# Nanobody mutations at the surface of a BrnT family toxin

A tyrosine on a helix near the C-terminus is the most distinctive residue of this site on the target, a BrnT family toxin from Alphaproteobacteria. The site also includes hydrophobic side chains on strands and a charged loop.

Target sequence: MKIEYDPAKRQTNLETRGLDMAQAGEVFEDAHITVEDDRRDYGETRNITIGFLGGRMVVVAWTPRGTSHRIISMRKANEREQKAYGPVLGR

Starting nanobody (VHH) sequence: EVQLVESGGGLVQPGRSLTLSCAASGSISSNYVMGWYRQAPGKQRELVAAISGGRTNYADSVKGRFTISRDNAKNSIYLQMNSLRPEDTALYYCARLLPSDGGKAYWGQGTQVTVSS

All structures and binding outcomes here are computational estimates, and none has been measured. Residues are numbered sequentially along each chain, not by an antibody scheme. Every mutation is made in the binder, starting from the best design so far, called the baseline.

## Leu97 to Ile

If Leu97 to Ile goes into CDR3, is the complex more or less stable?

Result: Less stable, by prediction. Leu97 rests against target Tyr85, whereas the variant has no reliable pose. Branching nearer the backbone may spoil that fit.

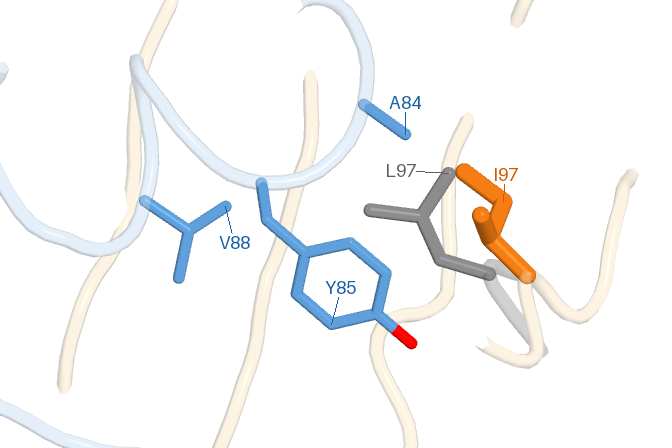
Leu97 to Ile, with the old side chain gray, the new one orange, and target Ala84, Tyr85 and Val88 blue. Only one of the repeated predictions is pictured each time, with dashes for its possible hydrogen bonds; only those that persist from model to model count as bonds in the text.

## Ser100 to Leu

How does Ser100 to Leu in CDR3 compare with the baseline?

Result: It is predicted to outperform the baseline and replaces it. Serine packs only against target Arg39. Leucine reaches Val35, Asp37, Arg39 and Ile48, and its backbone hydrogen-bonds to Arg39. The added hydrophobic packing probably outweighs two costs: binder Pro99 leaves target Ile50, and binder Lys104 nears the similarly charged target Arg80.

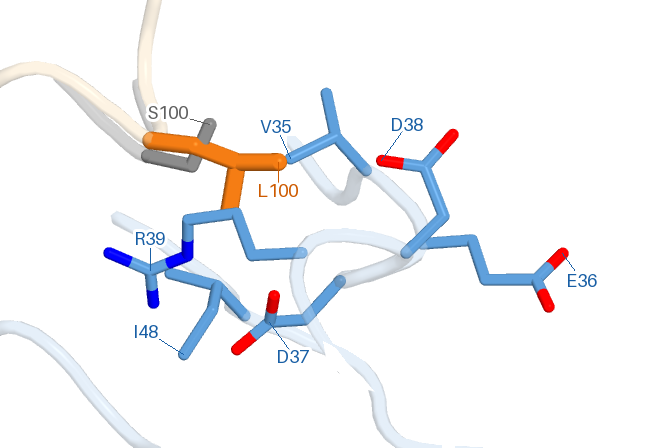
Ser100 to Leu, with target Val35, Asp37, Arg39 and Ile48.

## Asn31 to Ile

Would Asn31 to Ile in CDR1 count as affinity-maturing?

Result: No, it sharply erodes predicted affinity. Asparagine grazes target Val35, while isoleucine grazes Val35, Glu36 and Asp38. A nonpolar group may suit these acidic neighbors poorly, but such faint contacts do not explain so large a loss.

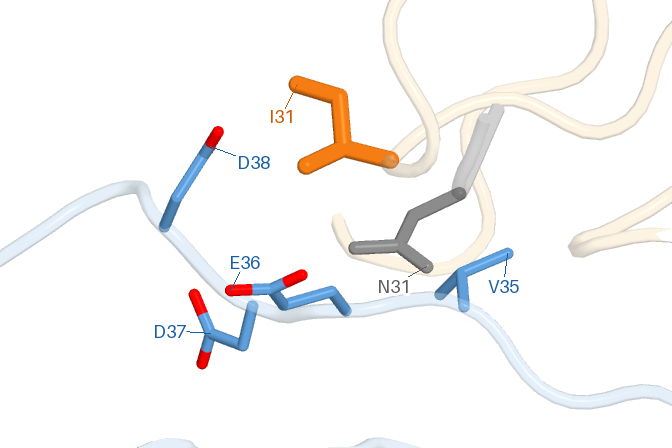
Asn31 to Ile near target Val35, Glu36 and Asp38, with the old binder laid onto the new pose.

## Gly53 to Ser and Arg55 to Met

With Gly53 to Ser and Arg55 to Met in CDR2, is the complex more or less stable?

Result: More stable in the model, so both join the baseline. Ser53 brushes target Thr34, where glycine has no consistent contact. Met55 trades arginine's hydrogen bond to the target His32 backbone for light contact with His32, Ile33 and Val88. Binder Asn31 also gains hydrogen bonds to target Asp38 and the Glu36 backbone. Neither mutation can be credited alone.

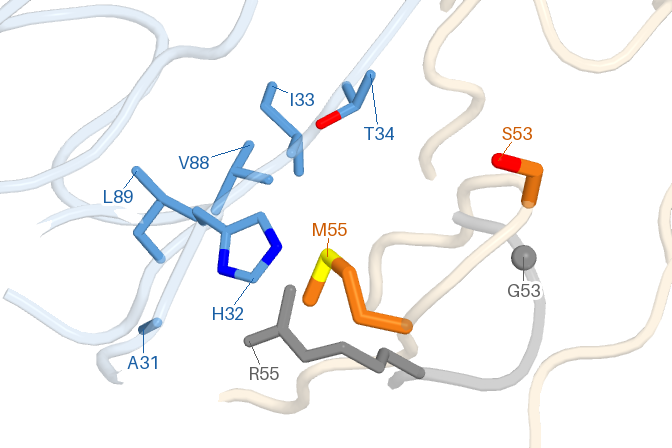
Gly53 to Ser and Arg55 to Met, with target His32, Ile33, Thr34 and Val88.

## Leu100 to Ser

How does Leu100 to Ser in CDR3 fare against the baseline?

Result: It is expected to underperform, so leucine stays. Serine hydrogen-bonds to target Arg39 but gives up the packing against Val35, Asp37, Arg39 and Ile48. This supports the inference that the patch favors a larger hydrophobic side chain.

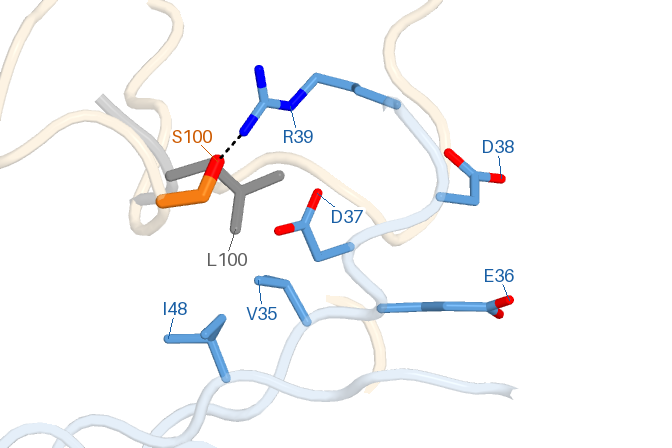
Leu100 to Ser, with target Val35, Asp37, Arg39 and Ile48.

## Val33 to Tyr

Does Val33 to Tyr in CDR1 mature affinity?

Result: No, predicted affinity falls steeply. Binder Val33 sits against target Ile33, and with tyrosine the binder cannot be placed confidently. The ring is probably too large for the space.

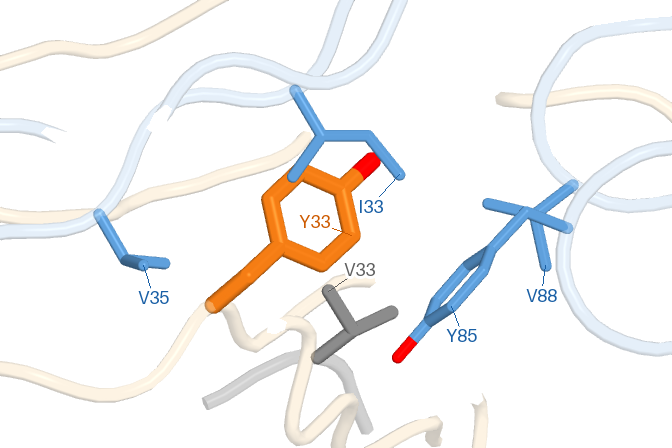
Val33 to Tyr, with target Ile33, Val35, Tyr85 and Val88.

## Asn57 to Ser and Leu97 to Asp

Do Asn57 to Ser in CDR2 and Leu97 to Asp in CDR3 make the complex more or less stable?

Result: Far less stable, as computed. In the baseline, Asn57 hydrogen-bonds to the backbone of target Pro87 and Val88, and Leu97 lies against target Tyr85. The variant has no dependable pose. Serine may be too short, and aspartate's charge costly to bury, but their effects cannot be separated.

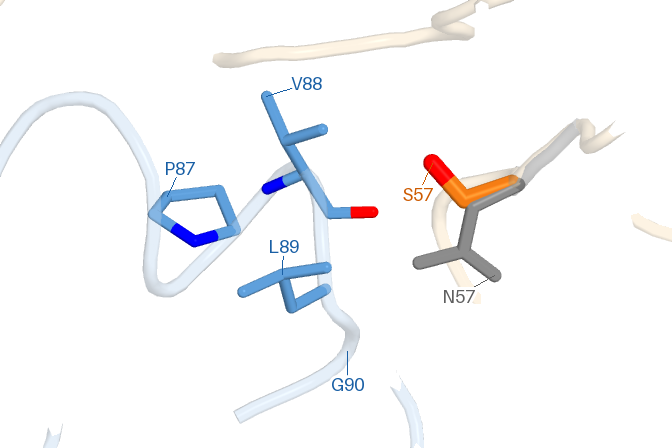
Asn57 to Ser near target Pro87 and Val88, with the variant laid onto the baseline pose.

## Gly103 to Glu

How does Gly103 to Glu in CDR3 compare with the baseline?

Result: It is predicted to underperform by a wide margin. Gly103 skims target Arg80, Glu81, Ala84 and Tyr85, while the variant's placement is uncertain. Glutamate may crowd this helix or be repelled by Glu81.

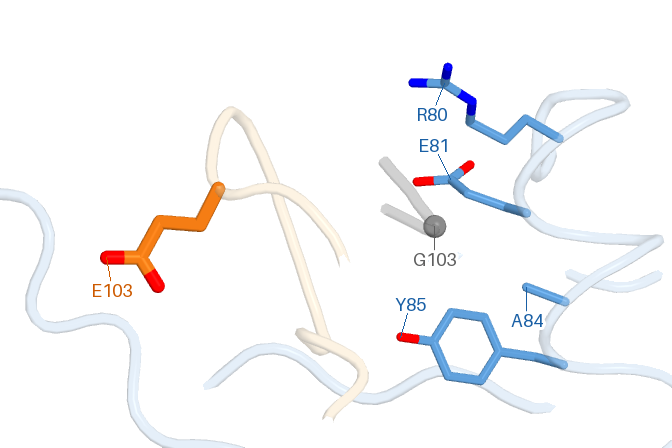
Gly103 to Glu near target Arg80, Glu81, Ala84 and Tyr85, with the variant laid onto the baseline pose.

## Asn31 to Gly and Gly102 to Lys

Are Asn31 to Gly in CDR1 and Gly102 to Lys in CDR3 affinity-maturing together?

Result: No, they erode predicted affinity. Gly31 loses the hydrogen bonds to target Glu36 and Asp38 and only brushes Val35. Lys102 packs against target Glu81, where glycine skims Asn78, Arg80 and Glu81. The lost bonds may outweigh the new contact, though either mutation could be responsible.

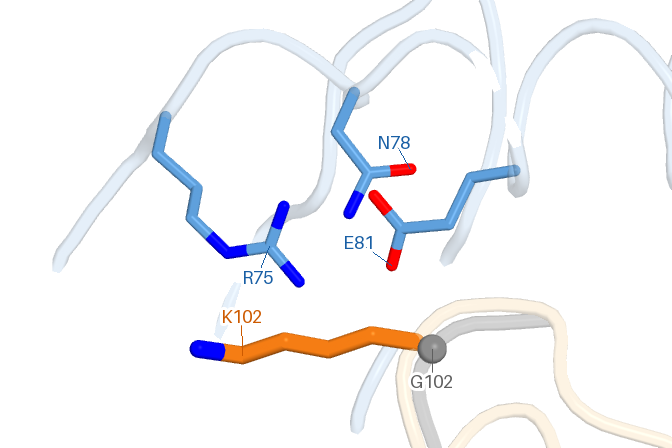
Gly102 to Lys, with target Arg75, Asn78 and Glu81.

## Pro99 to Gly

If Pro99 to Gly goes into CDR3, is the complex more or less stable?

Result: Much less stable, by prediction. Proline nestles against target Val35 and Tyr85, whereas glycine holds no lasting contact. Binder Asn31 and Asn57 each lose a hydrogen bond to the target backbone, and new contacts from binder Val33 and Ser52 do not compensate. Proline probably both fills space and stiffens the loop.

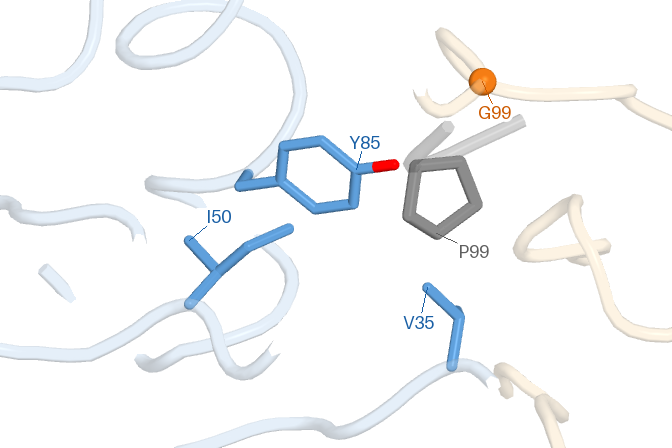
Pro99 to Gly, with target Val35, Ile50 and Tyr85.

## Asn31 to Val

How does Asn31 to Val in CDR1 fare against the baseline?

Result: It is expected to fall far short. Valine packs against target Asp38, but its side chain cannot make asparagine's hydrogen bonds, a likely cause of the loss. Binder Ser30 and Ser53 gain hydrogen bonds to target Glu36 and Thr34, respectively, while binder Asn57 loses its bond to target Pro87 and binder Leu100 leaves target Val35.

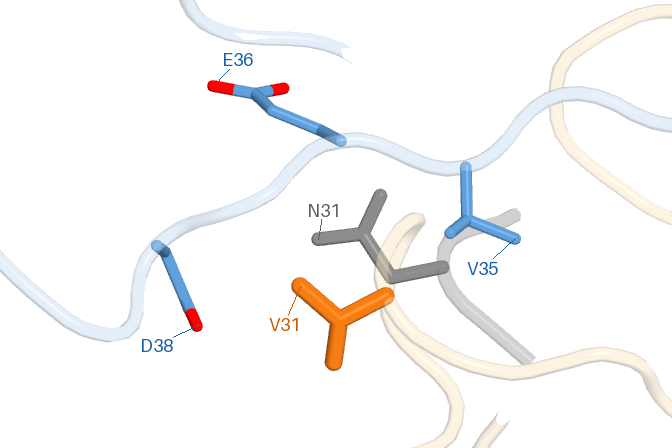
Asn31 to Val, with target Val35, Glu36 and Asp38.

## Asn57 to Phe

Would Asn57 to Phe in CDR2 count as affinity-maturing?

Result: No, it greatly erodes modelled affinity. A phenyl ring cannot replace the amide's hydrogen bonds to the backbone of target Pro87 and Val88, which may be why no convincing pose emerges.

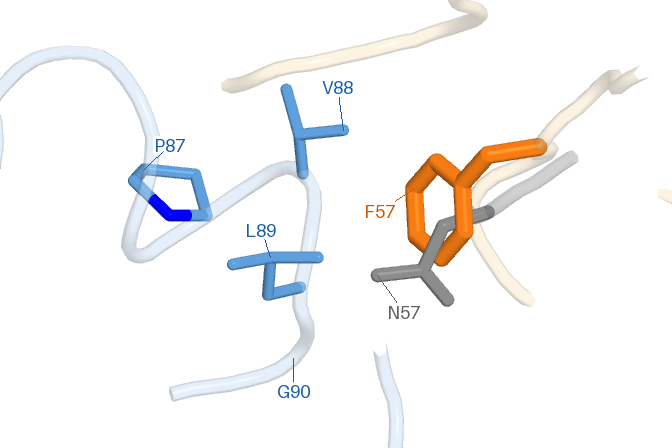
Asn57 to Phe, with target Pro87, Val88, Leu89 and Gly90.

## Ser52 to Leu

Does Ser52 to Leu in CDR2 leave the complex more or less stable?

Result: Far less stable in the model. Serine lightly touches target Ile33, and the leucine variant has no reliable placement. Even a light contact may leave little room for a larger side chain.

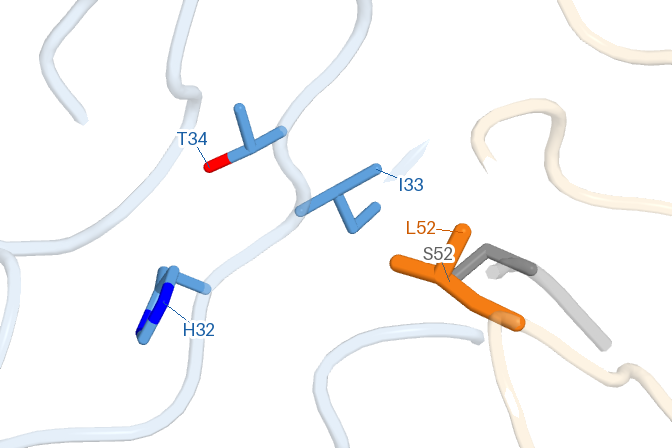
Ser52 to Leu, with target His32, Ile33 and Thr34.

## Leu97 to Met

How does Leu97 to Met in CDR3 compare with the baseline?

Result: It is predicted to underperform. Both side chains pack against target Tyr85, and binder Val33 gains contact with that ring, so the contacts do not explain the loss. Leucine's shape may simply fit better.

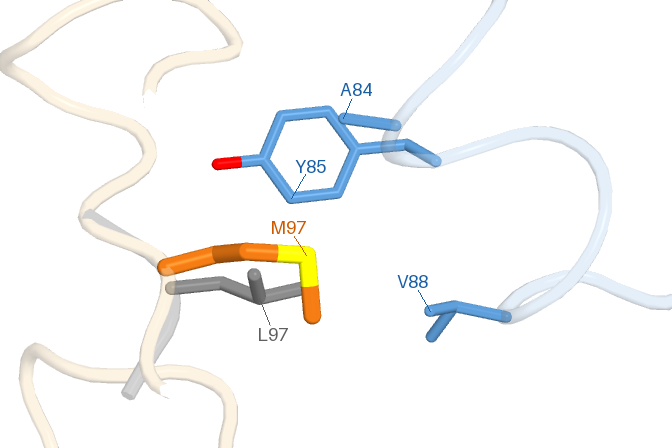
Leu97 to Met, with target Ala84, Tyr85 and Val88.

## Gly102 to Val

Does Gly102 to Val in CDR3 mature affinity?

Result: No, computed affinity drops sharply. Glycine grazes target Asn78, Arg80 and Glu81, while valine leaves the pose uncertain. A branched side chain may crowd the target or distort the loop.

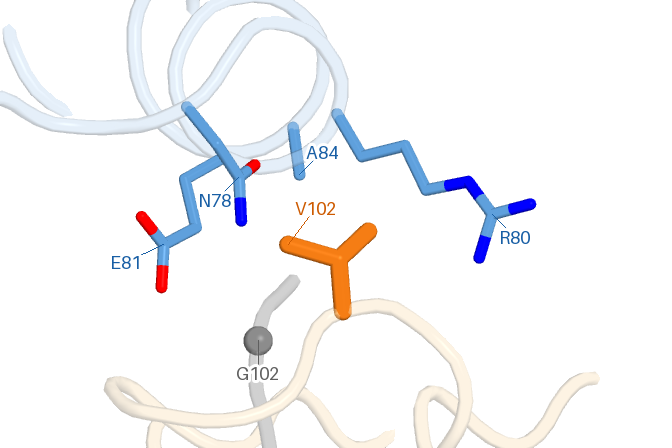
Gly102 to Val, with target Asn78, Arg80, Glu81 and Ala84.

## Asn57 to Trp

If Asn57 to Trp goes into CDR2, is the complex more or less stable?

Result: Much less stable, as modelled. Asparagine bonds to the backbone of target Pro87 and Val88, but tryptophan yields no trustworthy pose. As with phenylalanine, a bulky ring probably cannot stand in for the compact amide.

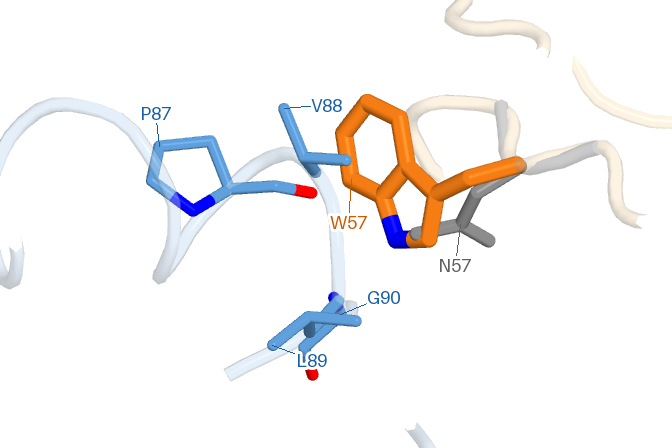
Asn57 to Trp near target Pro87 and Val88, with the variant laid onto the baseline pose.

## Leu98 to Asn

How does Leu98 to Asn in CDR3 fare against the baseline?

Result: It is predicted to outperform the baseline and is carried forward. In the baseline, Leu98 only brushes target Tyr85. In the variant, the backbones of binder Asn98 and Gly102 both hydrogen-bond to it. Binder Leu97 adds packing against target Ala84, though binder Asn31 loses its bond to target Asp38. Because the new bonds use backbone atoms, asparagine may help indirectly by adjusting the loop.

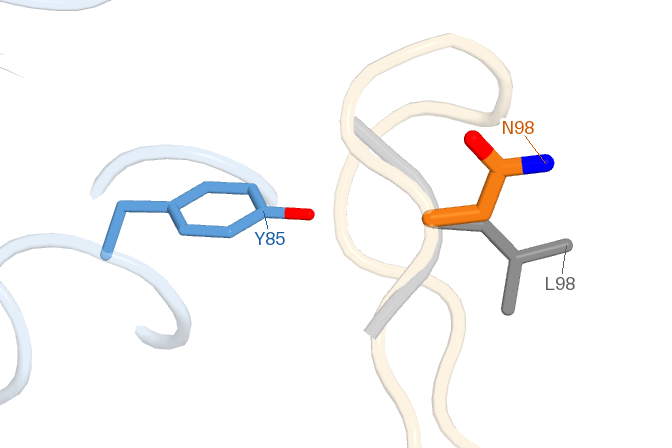
Leu98 to Asn, with target Tyr85.

## Asn31 to Phe and Leu97 to Met

Are Asn31 to Phe in CDR1 and Leu97 to Met in CDR3 affinity-maturing together?

Result: No, they severely erode predicted affinity. Asn31 packs against target Glu36 and bonds to its backbone, while Phe31 finds no consistent partner. Met97 keeps leucine's contacts with target Ala84 and Tyr85. The contacts point to position 31, but methionine alone is also unfavorable on the previous baseline, so both may contribute.

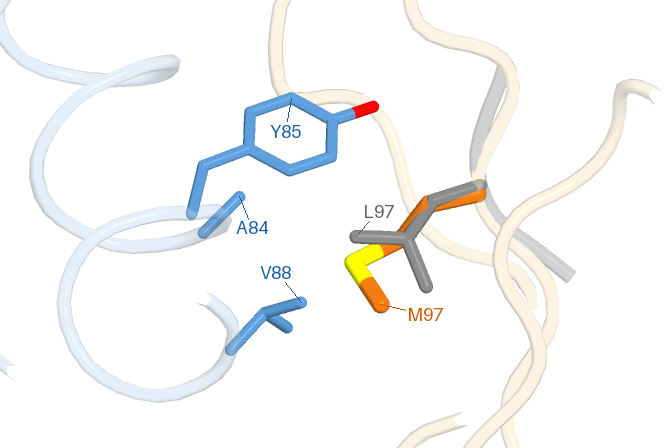
Leu97 to Met, with target Ala84, Tyr85 and Val88.

## Ser30 to Asn

With Ser30 to Asn in CDR1, is the complex more or less stable?

Result: About equally stable, by prediction, and the baseline keeps serine. Either residue only grazes target Val35, which suggests that this polar swap changes little at the interface.

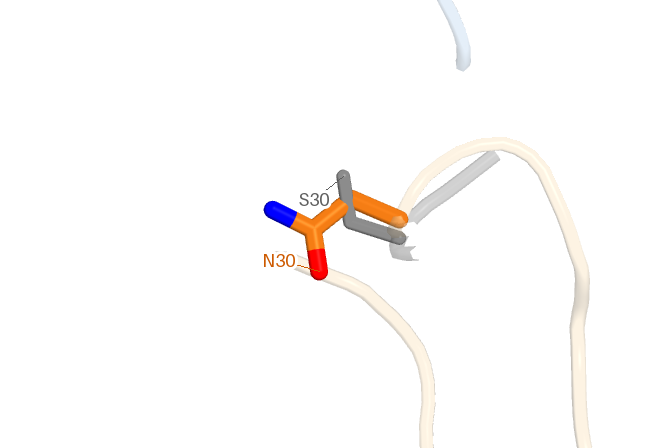
Ser30 to Asn, with no target residue close enough to be drawn.

## The resulting design

The best design overall carries Gly53 to Ser, Arg55 to Met, Leu98 to Asn and Ser100 to Leu. It is predicted to bind far better than the start, with a confidently modelled interface.

Final sequence: EVQLVESGGGLVQPGRSLTLSCAASGSISSNYVMGWYRQAPGKQRELVAAISSGMTNYADSVKGRFTISRDNAKNSIYLQMNSLRPEDTALYYCARLNPLDGGKAYWGQGTQVTVSS

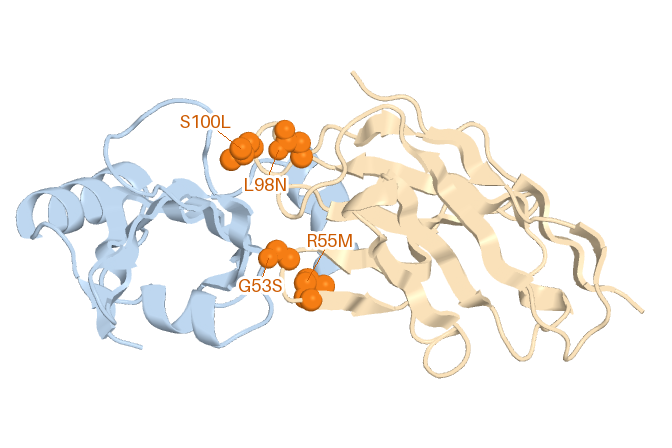
The whole final complex, with the target pale blue, the binder pale orange, and side chains that differ from the start as orange spheres.

## What this target wants from a binder

The predictions favor closely fitted hydrophobic packing. Binder Leu97 and Pro99 meet target Tyr85, and binder Leu100 covers the patch around target Val35 and Ile48. Binder Val33, Ala50 and framework Leu47 together extend the packing to target Ile33, Pro87 and Val88.

They also favor compact amides at binder positions 31 and 57, which hydrogen-bond to the target backbone at Glu36 and at Pro87 and Val88. Asparagine is preferred to leucine at binder position 98, where the CDR3 backbone bonds to target Tyr85. Binder Ser53 and Met55 are supported only as a pair.

Within the binder, the predictions argue against replacing Asn31 or Asn57 with nonpolar or aromatic residues, removing Pro99, shrinking Leu100 to serine, or swapping Leu97 even for isoleucine or methionine. They favor avoiding extra bulk at positions 33 and 52, and keeping glycine at 102 and 103, where the loop passes the target's helix.